# Designing a Nanobody Against a YoeB-Family Toxin

The target is a YoeB-family toxin from *Herbaspirillum*, the toxin half of a type II toxin-antitoxin system. In bacteria, such toxins are held in check by a partner antitoxin.

Target sequence: MKLLLTPGAAEDLDFWQATDRPFAEKICRILRKLKHGQPLPGHQITQLPLNLHGLNAVRVSAEHRIVFERLRDDIIVHQCRFHI

The site combines two surfaces. Strand residues K2, L3, L4 and L5 are mostly oily, while the neighboring helices carry A10, L13, C28 and L31 among many positive charges: R21, R29, R32, K33 and K35. E25 is a rare acid there.

The binder is a nanobody, numbered sequentially along the chain, whose three loops (CDR1, CDR2 and CDR3) usually make most of the contact.

Starting sequence: QVQLVESGGGLVQAGGSLRLSCAASGRTFSVLEMGWFRQAPGKEREFVAAIWLSDGDTYYADSVKGRFTISRDNAKNTVYLQMNSLKPEDTAVYYCAADEGTIEGGVLSDYNYWGQGTQVTVSS

In silico complex, binder last:
């Protein structure tokens, strides 16, 4: 299984690495737990509305989400800044 | 660069216990987490356990939950894998790994640094 970041998600992570390294580390921890199928205590996962079919969001903070989808055995991360 | 050296492998009877150690040296300040993987002959390398170094948070593969415990020595750059209730299916080369959270080409990489591995053999 692979975890893949779209260019947009990679730009979001670059933003966090440059502006708030502890938050970037928090995001990386969540991404590895998703990749390994591990629990995410304290991080709510919600399925997004039907018009964003197949997408899920992990709450990182009040203002920020990780948006991802599962495709076969892979995880595609679309965003890790802001919320939808 | 980070160097990882495993120790503590060996031959043990089923139901027995073994403790693996992994000593990290070099530029260890950038390491975010350390973990253990294993590979049996003819199988893919599989995740066993990991520990996040800033707060000590741990996580495990389902196949080892309740039997294995990962821990660290706060005073040393060393992590341990306590393996209890060992089964013949646990027979493998066990690798220590360390991760700086590198993303290359839009892919979250596997762990950046790997040890040479230590053999664990569980006889029936």
């Amino acid at each position: 299984m692979k975890l893949l970041l779209t260019p947009g998600a990679a730009e979001d992570l670059d933003f966090w690495q440059a502006t708030d390294r502890p938050f970037a580390e928090k995001i990386c921890r969540i991404l590895r737990k998703l990749k390994h199928g591990q629990p995410l205590p304290g991080h709510q996962i919600t399925q997004l509305p039907l018009n964003l079919h197949g997408l899920n969001a992990v709450r990182v903070s009040a203002e920020h989400r990780i948006v991802f989808e599962r495709l076969r055995d892979d995880i595609i991360v679309h965003q890790c800044r802001f919320h939808i | 660069q980070v160097q990882l050296v495993e120790s503590g492998g060996g031959l043990v009877q089923a139901g027995g216990s073994l403790r693996l150690s992994c000593a990290a040296s070099g530029r260890t300040f950038s390491v975010l987490e350390m973990g253990w993987f294993r590979q049996a002959p003819g199988k893919e390398r599989e995740f066993v356990a990991a520990i996040w170094l800033s707060d000590g948070d741990t996580y495990y593969a389902d196949s080892v939950k309740g039997r294995f415990t990962i821990s660290r020595d706060n005073a040393k750059n060393t992590v341990y894998l306590q393996m209890n209730s060992l089964k013949p299916e646990d027979t493998a080369v066990y690798y220590c790994a360390a991760d700086e959270g590198t993303i290359e080409g839009g892919v979250l990489s596997d762990y950046n640094y790997w040890g040479q591995g230590t053999q664990v053999t569980v006889s029936s």

Structures and rankings alike are computed, not measured: each verdict is a prediction read from a modeled interface. The starting design has no reliable modeled placement on the target. Each round alters the parent sequence, meaning the best design so far.

## 1. F29D and D99F

F29D puts an acid in CDR1, and D99F puts an aromatic ring in CDR3. With no reliable starting pose, the old residues have no contacts to describe.

The pair ranks far better and becomes the parent sequence. F99 now lies against the target's R32, while D29 has no lasting contact. The broad ring probably suits arginine's long side chain, though the two changes are not separated.

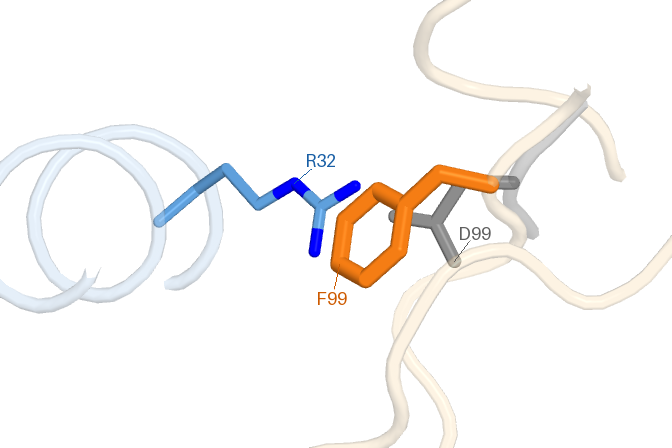
Close-up of D99F beside target residue R32, with the old side chain in gray, the new one in orange and the target in blue. Dashes in these pictures mark polar contacts in a single prediction; the text follows the consensus of the predictions, so the two can differ.

## 2. L32I, I103F and S109G

In the parent sequence, L32 (CDR1) rests on the target's E25, and I103 (CDR3) sits against L5 and L13. S109, also in CDR3, grazes R32 and K35. The changes reshape one oily side chain, enlarge another and remove the serine's side chain.

This version ranks far worse, and the parent sequence stands. The model finds no dependable placement, so there are no new contacts to compare. The larger F103 may fit poorly, but the blame cannot be assigned.

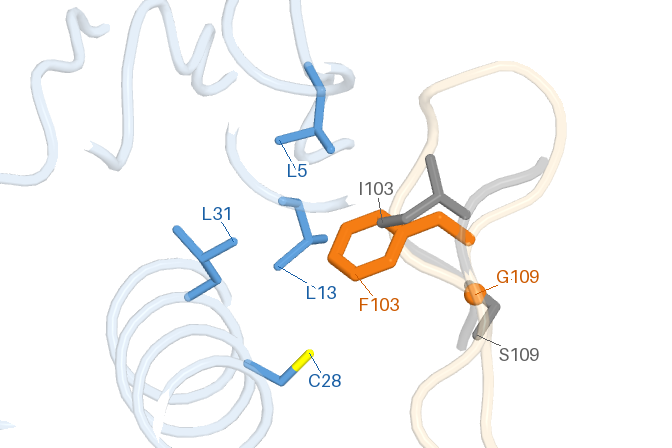
Close-up of I103F and S109G near target residues L5, L13, C28 and L31.

## 3. G106Y, L108Y and D110E

All three positions are in CDR3. G106 and L108 form backbone-to-backbone hydrogen bonds with the target's L5 and L3, and L108 also packs against L3 and L31. D110 forms a salt bridge with R32.

The result ranks far worse and is dropped, even though contacts are added. Both strand hydrogen bonds persist, Y106 reaches P7, Y108 covers more oily surface, and the binder's F47 meets H36. E110, however, loses the salt bridge and only brushes K2. That lost charge pairing may contribute; the added contacts clearly do not compensate.

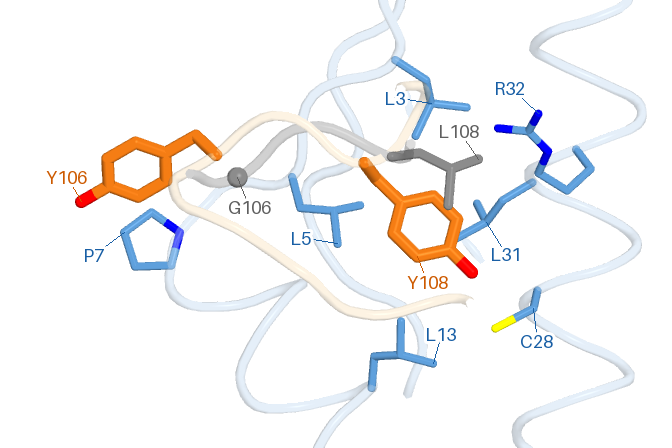
Close-up of L108Y and G106Y near target residues L3, L5, P7, L13, C28, L31 and R32.

## 4. L32F, F99R and D110E

L32 still rests on the target's E25, while F99 and D110 both engage R32, one by packing and the other by a salt bridge. The changes bring a ring to position 32, a positive charge to 99 and a longer acid to 110.

The trio ranks far worse, so the parent sequence is kept. No credible pose remains. R99 would bring positive charge toward the already positive R32, a plausible source of repulsion, but its effect is not isolated.

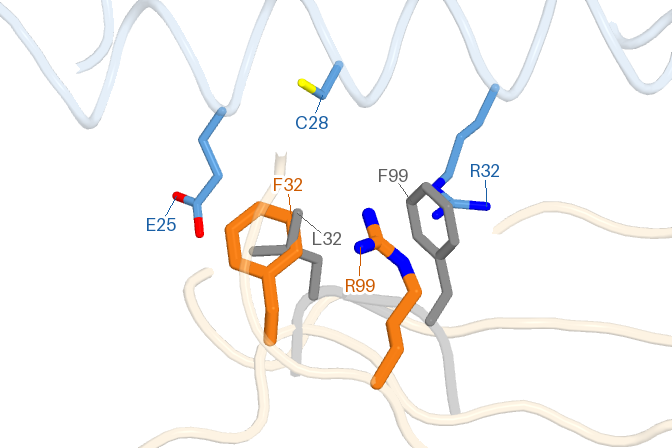
Close-up of L32F and F99R near target residues E25, C28 and R32.

## 5. L32I, D57E and F99P

L32 and F99 keep their contacts with the target's E25 and R32. In CDR2, D57 forms salt bridges with R29 and K33. D57E preserves the charge but lengthens the side chain, while F99P removes the ring.

Again the design ranks far worse, and nothing carries forward. The modeled interface dissolves. Losing the aromatic surface at 99 may matter, but three simultaneous changes leave the cause open.

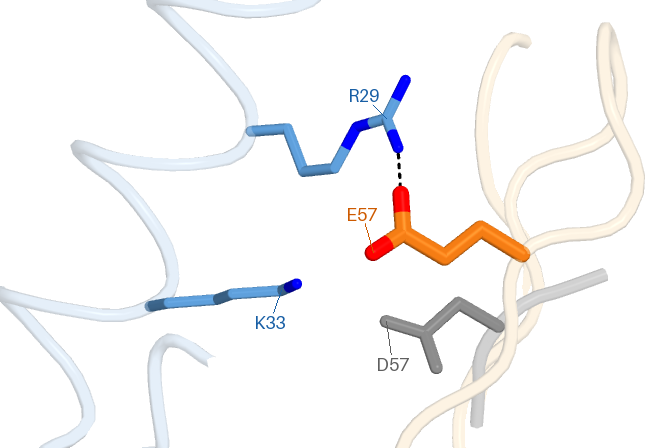
Close-up of D57E near target residues R29 and K33.

## 6. F99P and Y111T

Both parent residues, in CDR3, address the target's R32: F99 packs against it, and Y111 packs and hydrogen-bonds. Each change removes an aromatic ring.

Far worse is the ranking here too, and the parent sequence remains. The model offers no trustworthy pose. Stripping two rings from around one arginine likely weakens the predicted interface, though their separate contributions are unknown.

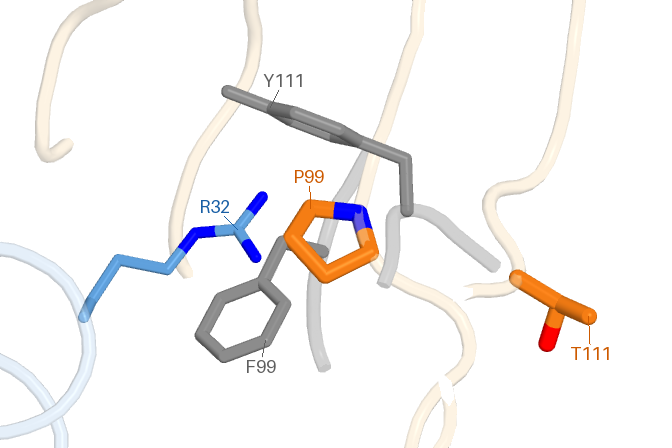
Close-up of F99P and Y111T near target residue R32, with the variant laid onto the earlier design's pose.

## 7. G105N and V107A

G105 has no lasting target contact, whereas its CDR3 neighbor V107 packs on the target's L4. The changes add a polar side chain at 105 and trim the one at 107.

This pair ranks better and becomes the parent sequence. N105 still makes no steady contact, and A107 only skims L3 and L4. The direct contacts therefore do not explain the gain.

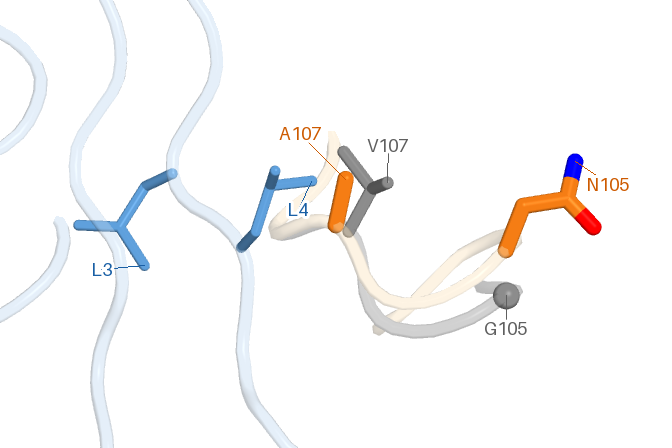
Close-up of V107A and G105N near target residues L3 and L4.

## 8. D55W and L108F

D55, in CDR2, forms a salt bridge with the target's R29. L108 holds L3 through backbone hydrogen bonding, packs on L3 and L31, and makes a backbone hydrogen bond to K35. Both changes introduce large rings.

The design ranks far worse and is set aside. W55 packs on R29 in place of the salt bridge. F108 keeps L3 and spreads over L5, C28, L31 and R32, but loses the K35 bond. W52 and Y59 gain contacts with C28 and K33. Exchanging charge pairing for bulk is a possible cost.

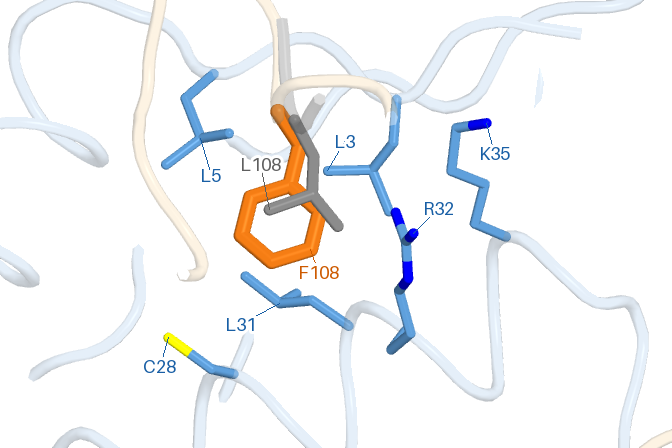
Close-up of L108F near target residues L3, L5, C28, L31, R32 and K35.

## 9. L32K, E33Q and A107F

L32 now packs on the target's E25 and C28, and its neighbor E33 forms a salt bridge with R32. A107 skims L3 and L4. The changes add a charge at 32, neutralize one at 33 and place a ring at 107.

The combination ranks far worse; the parent sequence holds. No firm pose survives. Q33 cannot form E33's salt bridge, which may be part of the loss.

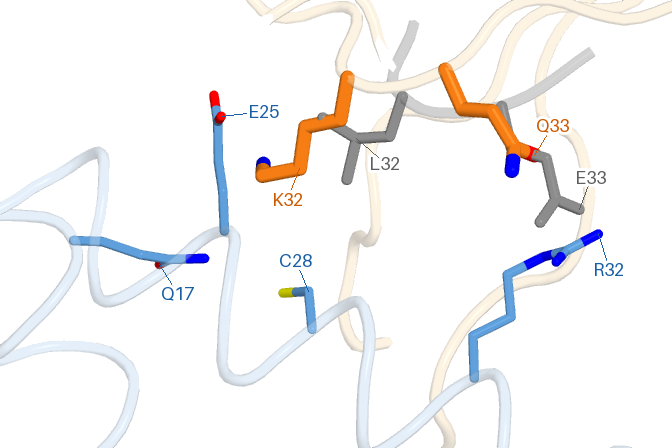
Close-up of L32K and E33Q near target residues Q17, E25, C28 and R32.

## 10. D57Y, S109P and D110E

D57 pairs with the target's R29 and K33. S109 makes a backbone hydrogen bond to K35, and D110 now has its salt bridge with K35.

With a tyrosine, a proline and a longer acid in their place, the design ranks far worse and is not kept. The model cannot place it securely, and the contacts cannot show which change is responsible.

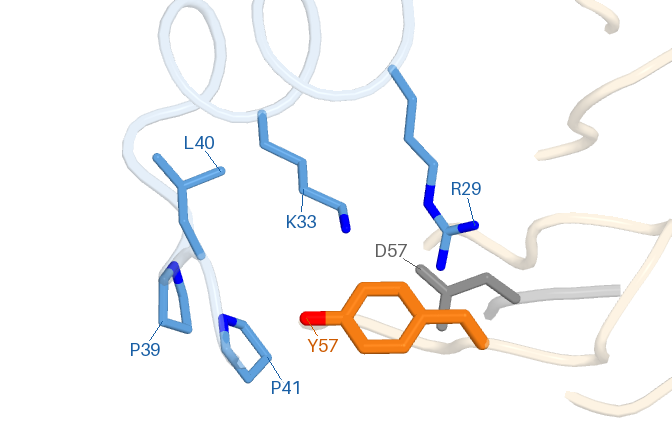
Close-up of D57Y near target residues R29, K33, P39, L40 and P41.

## 11. E33K and F99Y

E33 forms its salt bridge with the target's R32, and F99 packs on C28 and R32. E33K reverses a charge; F99Y keeps the ring but adds a hydroxyl.

The outcome ranks far worse, leaving the parent sequence in place. Confidence in the pose disappears. K33 would face R32 with like charge, so repulsion is a reasonable inference, although F99Y may also contribute.

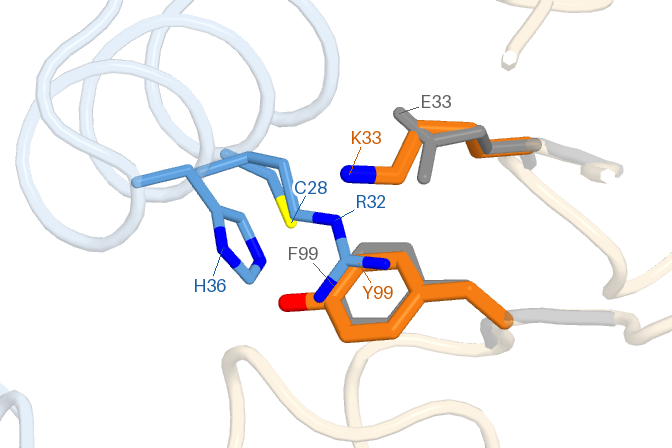
Close-up of F99Y and E33K near target residues C28, R32 and H36, with the variant laid onto the earlier design's pose.

## 12. L32I, F99L and Y111W

L32 packs on the target's E25 and C28, F99 on C28 and R32, and Y111 both packs on and hydrogen-bonds to R32. All three replacements are oily.

They rank far worse together, and the parent sequence is unchanged. No reliable interface is modeled. Oily character alone seems insufficient here; side-chain shape may matter too.

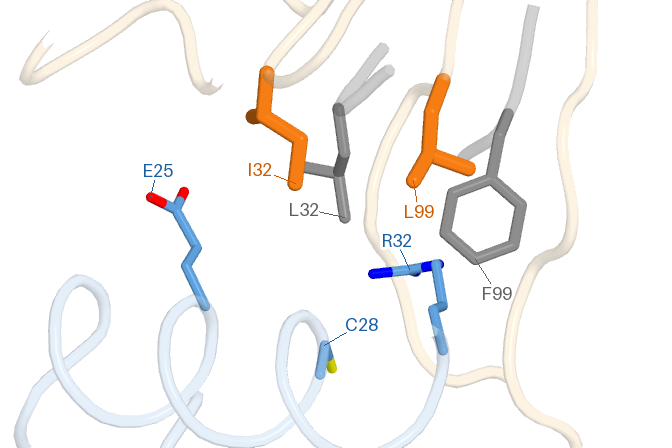
Close-up of L32I and F99L near target residues E25, C28 and R32.

## 13. L108F and S109D

L108 has its backbone hydrogen bonds with the target's L3 and K35 and its packing on L3 and L31. S109 contributes another backbone hydrogen bond to K35. The changes bring in a ring and an acid.

Despite a busy interface, this version ranks far worse and is discarded. F108 covers more oily residues. D109 touches K2, L3 and K35, its side chain hydrogen-bonds to L3's backbone, and its own backbone bonds to R32. W52 meets C28, and I103 meets A10. The contacts do not explain the poor prediction.

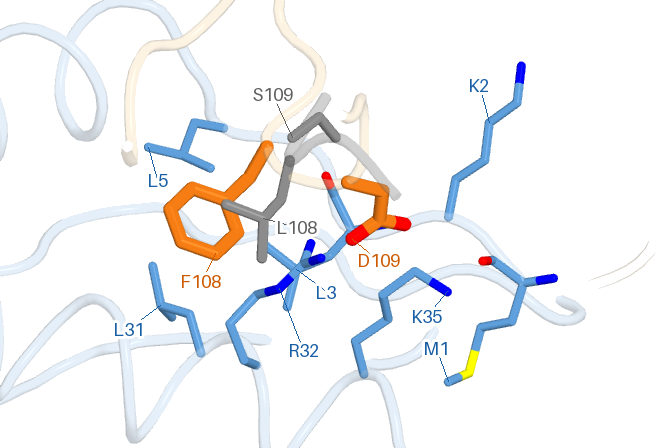
Close-up of L108F and S109D near target residues M1, K2, L3, L5, L31, R32 and K35.

## 14. F99S and G106R

F99 packs on the target's C28 and R32, and G106 keeps its backbone pairing with L5. The changes replace a ring with a small polar group and glycine with a long, charged side chain.

The pair ranks worse, and the parent sequence stays. S99 hydrogen-bonds to R32, while R106 retains the L5 pairing and touches P7. E33, F37 and W52 gain packing on R32, H36 and C28, but Y111 loses its hydrogen bond to R32. The small S99 probably cannot replace the ring's oily surface.

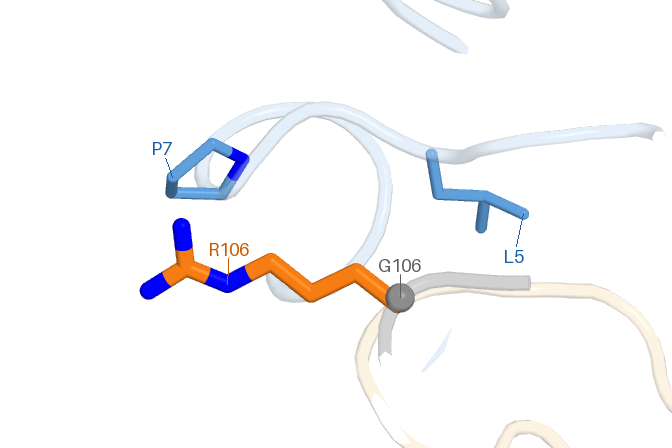
Close-up of G106R near target residues L5 and P7.

## 15. D57N, Y59P and S109G

D57 holds its salt bridges to the target's R29 and K33, Y59 packs on Q38, and S109 hydrogen-bonds to K35 through its backbone. The changes remove a charge, a ring and a small side chain.

Together they rank far worse and are not adopted. The pose becomes unreliable, and the contacts do not reveal which loss matters most.

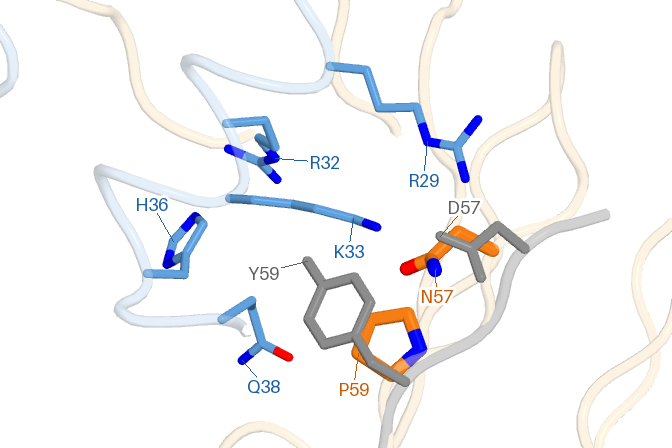
Close-up of D57N and Y59P near target residues R29, R32, K33, H36 and Q38, with the variant laid onto the earlier design's pose.

## 16. Y59N and L108R

Y59 packs on the target's Q38. L108 sits against L3 and L31 and makes backbone hydrogen bonds with L3 and K35. One change removes a ring; the other turns an oily side chain into a charged one.

This design ranks far worse, so the parent sequence continues. The model loses its footing. A positive charge at 108 likely suits neither the leucines nor nearby K35, but Y59N is a confounder.

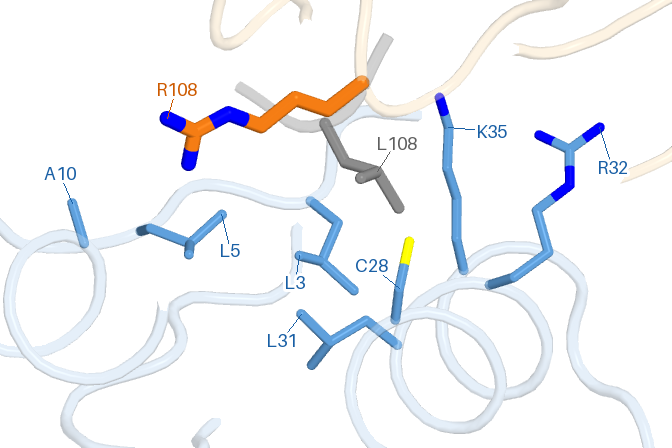
Close-up of L108R near target residues L3, L5, A10, C28, L31, R32 and K35, with the variant laid onto the earlier design's pose.

## 17. D57I, G101V and Y111F

D57 forms salt bridges with the target's R29 and K33, G101 grazes C28, and Y111 packs on and hydrogen-bonds to R32. All three changes increase oily character.

The trio ranks better and becomes the parent sequence. I57 still packs on R29, V101 reaches L13 and Q17, and F111 only grazes R32. D29 gains a backbone hydrogen bond to R21, L32 packs on R21, and W52 packs on C28. Y59 leaves Q38, and F99 leaves R32. V101's added oily surface may help offset the lost polar contacts.

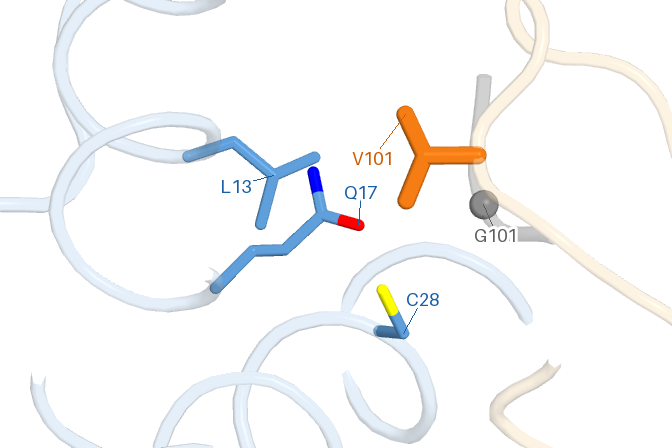
Close-up of G101V near target residues L13, Q17 and C28, with the old binder laid onto the new pose.

## 18. L53T and G106Y

L53, in CDR2, barely meets the target's E25, and G106 pairs with L5 through its backbone. The changes make 53 polar and give 106 a large ring.

The design ranks far worse and is rejected. T53 behaves much like L53, while Y106 keeps the L5 pairing and adds P7 and A10. L32 gains C28 but loses R21; S54 also loses R21, and D55 loses P22. Y106's bulk may disturb the fit elsewhere.

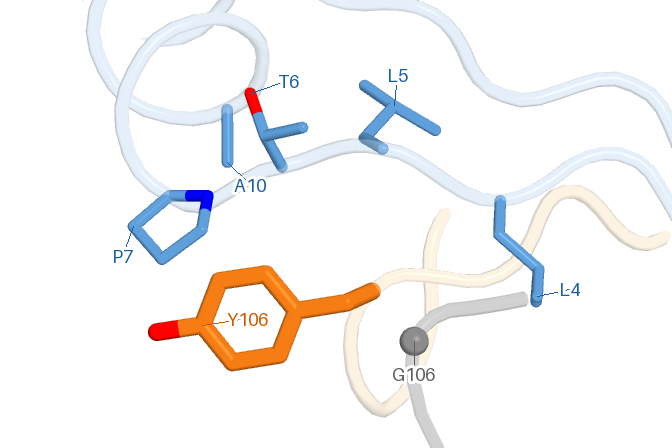
Close-up of G106Y near target residues L4, L5, T6, P7 and A10.

## 19. D29E, V31I and A107V

D29 makes a backbone hydrogen bond to the target's R21, V31 grazes the same residue, and A107 packs on K2. Each change is modest and preserves the side chain's general character.

The ranking is about the same, and the parent sequence is retained. E29 and I31 repeat the old contacts, while V107 adds L4. Y59 exchanges packing on R29 for a hydrogen bond to R32, L108 loses its backbone bond to K35, and D110 loses its hydrogen bond to H36. These gains and losses may roughly cancel.

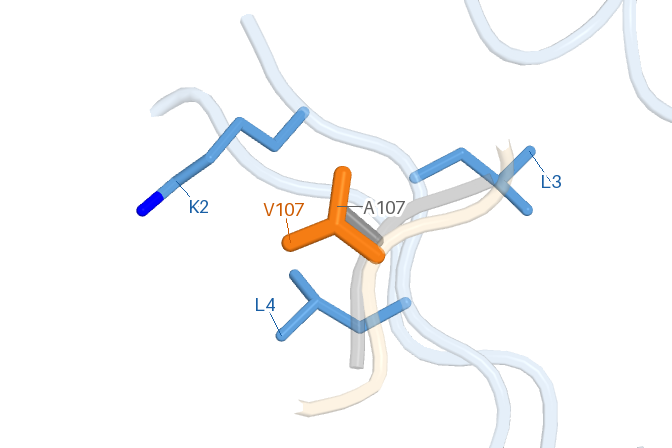
Close-up of A107V near target residues K2, L3 and L4.

## The final design

The best design is the parent sequence from round 17. It ranks far better than the start, with a confidently predicted interface; whether it binds in reality is unknown.

Final sequence: QVQLVESGGGLVQAGGSLRLSCAASGRTDSVLEMGWFRQAPGKEREFVAAIWLSDGITYYADSVKGRFTISRDNAKNTVYLQMNSLKPEDTAVYYCAAFEVTIENGALSDFNYWGQGTQVTVSS

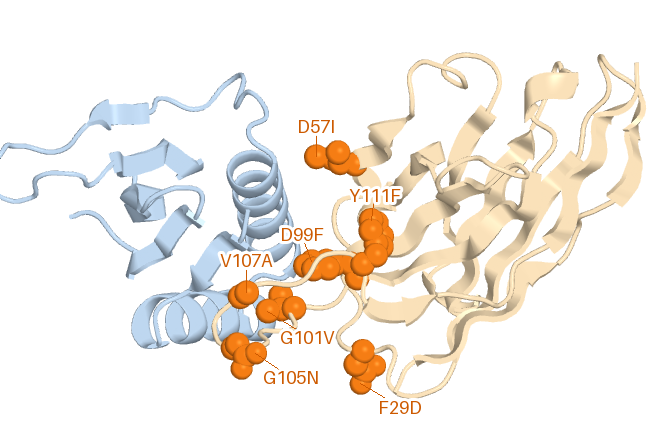
The whole final complex, with the target in pale blue, the binder in pale orange and side chains that differ from the start as orange spheres.

## What this target wants from a binder

The predictions favor a CDR3 that pairs with the target's strand while covering nearby oily surface. G106 and L108 provide backbone pairing with L5 and L3. Keeping 106 small and 108 as leucine is the safer choice: every replacement ranks worse or far worse, always alongside other changes. I103 and V101 add oily contacts with L5 and L13, and position 107 appears to tolerate alanine or valine.

Around the positive helices, acids are useful where they pair well. E33 meets R32, D55 meets R29, and D110 meets K35. Glutamate at 110 appears only in designs that rank far worse, so the acid's length may matter as well as its charge. Position 57 is less simple: isoleucine belongs to a better design, while glutamate, tyrosine and asparagine belong to far worse ones.

L32 and F99 are best kept as they are, since none of their replacements appears in a better design. At 111, phenylalanine is acceptable in the final combination, so tyrosine's hydroxyl is not essential there.

The predictions advise against adding positive charge at 33, 99 or 108, and against assuming that bulk helps. Larger side chains at 106 and 108 often gain contacts while the design ranks far worse. Because changes arrive together, these are cautious preferences, not isolated effects.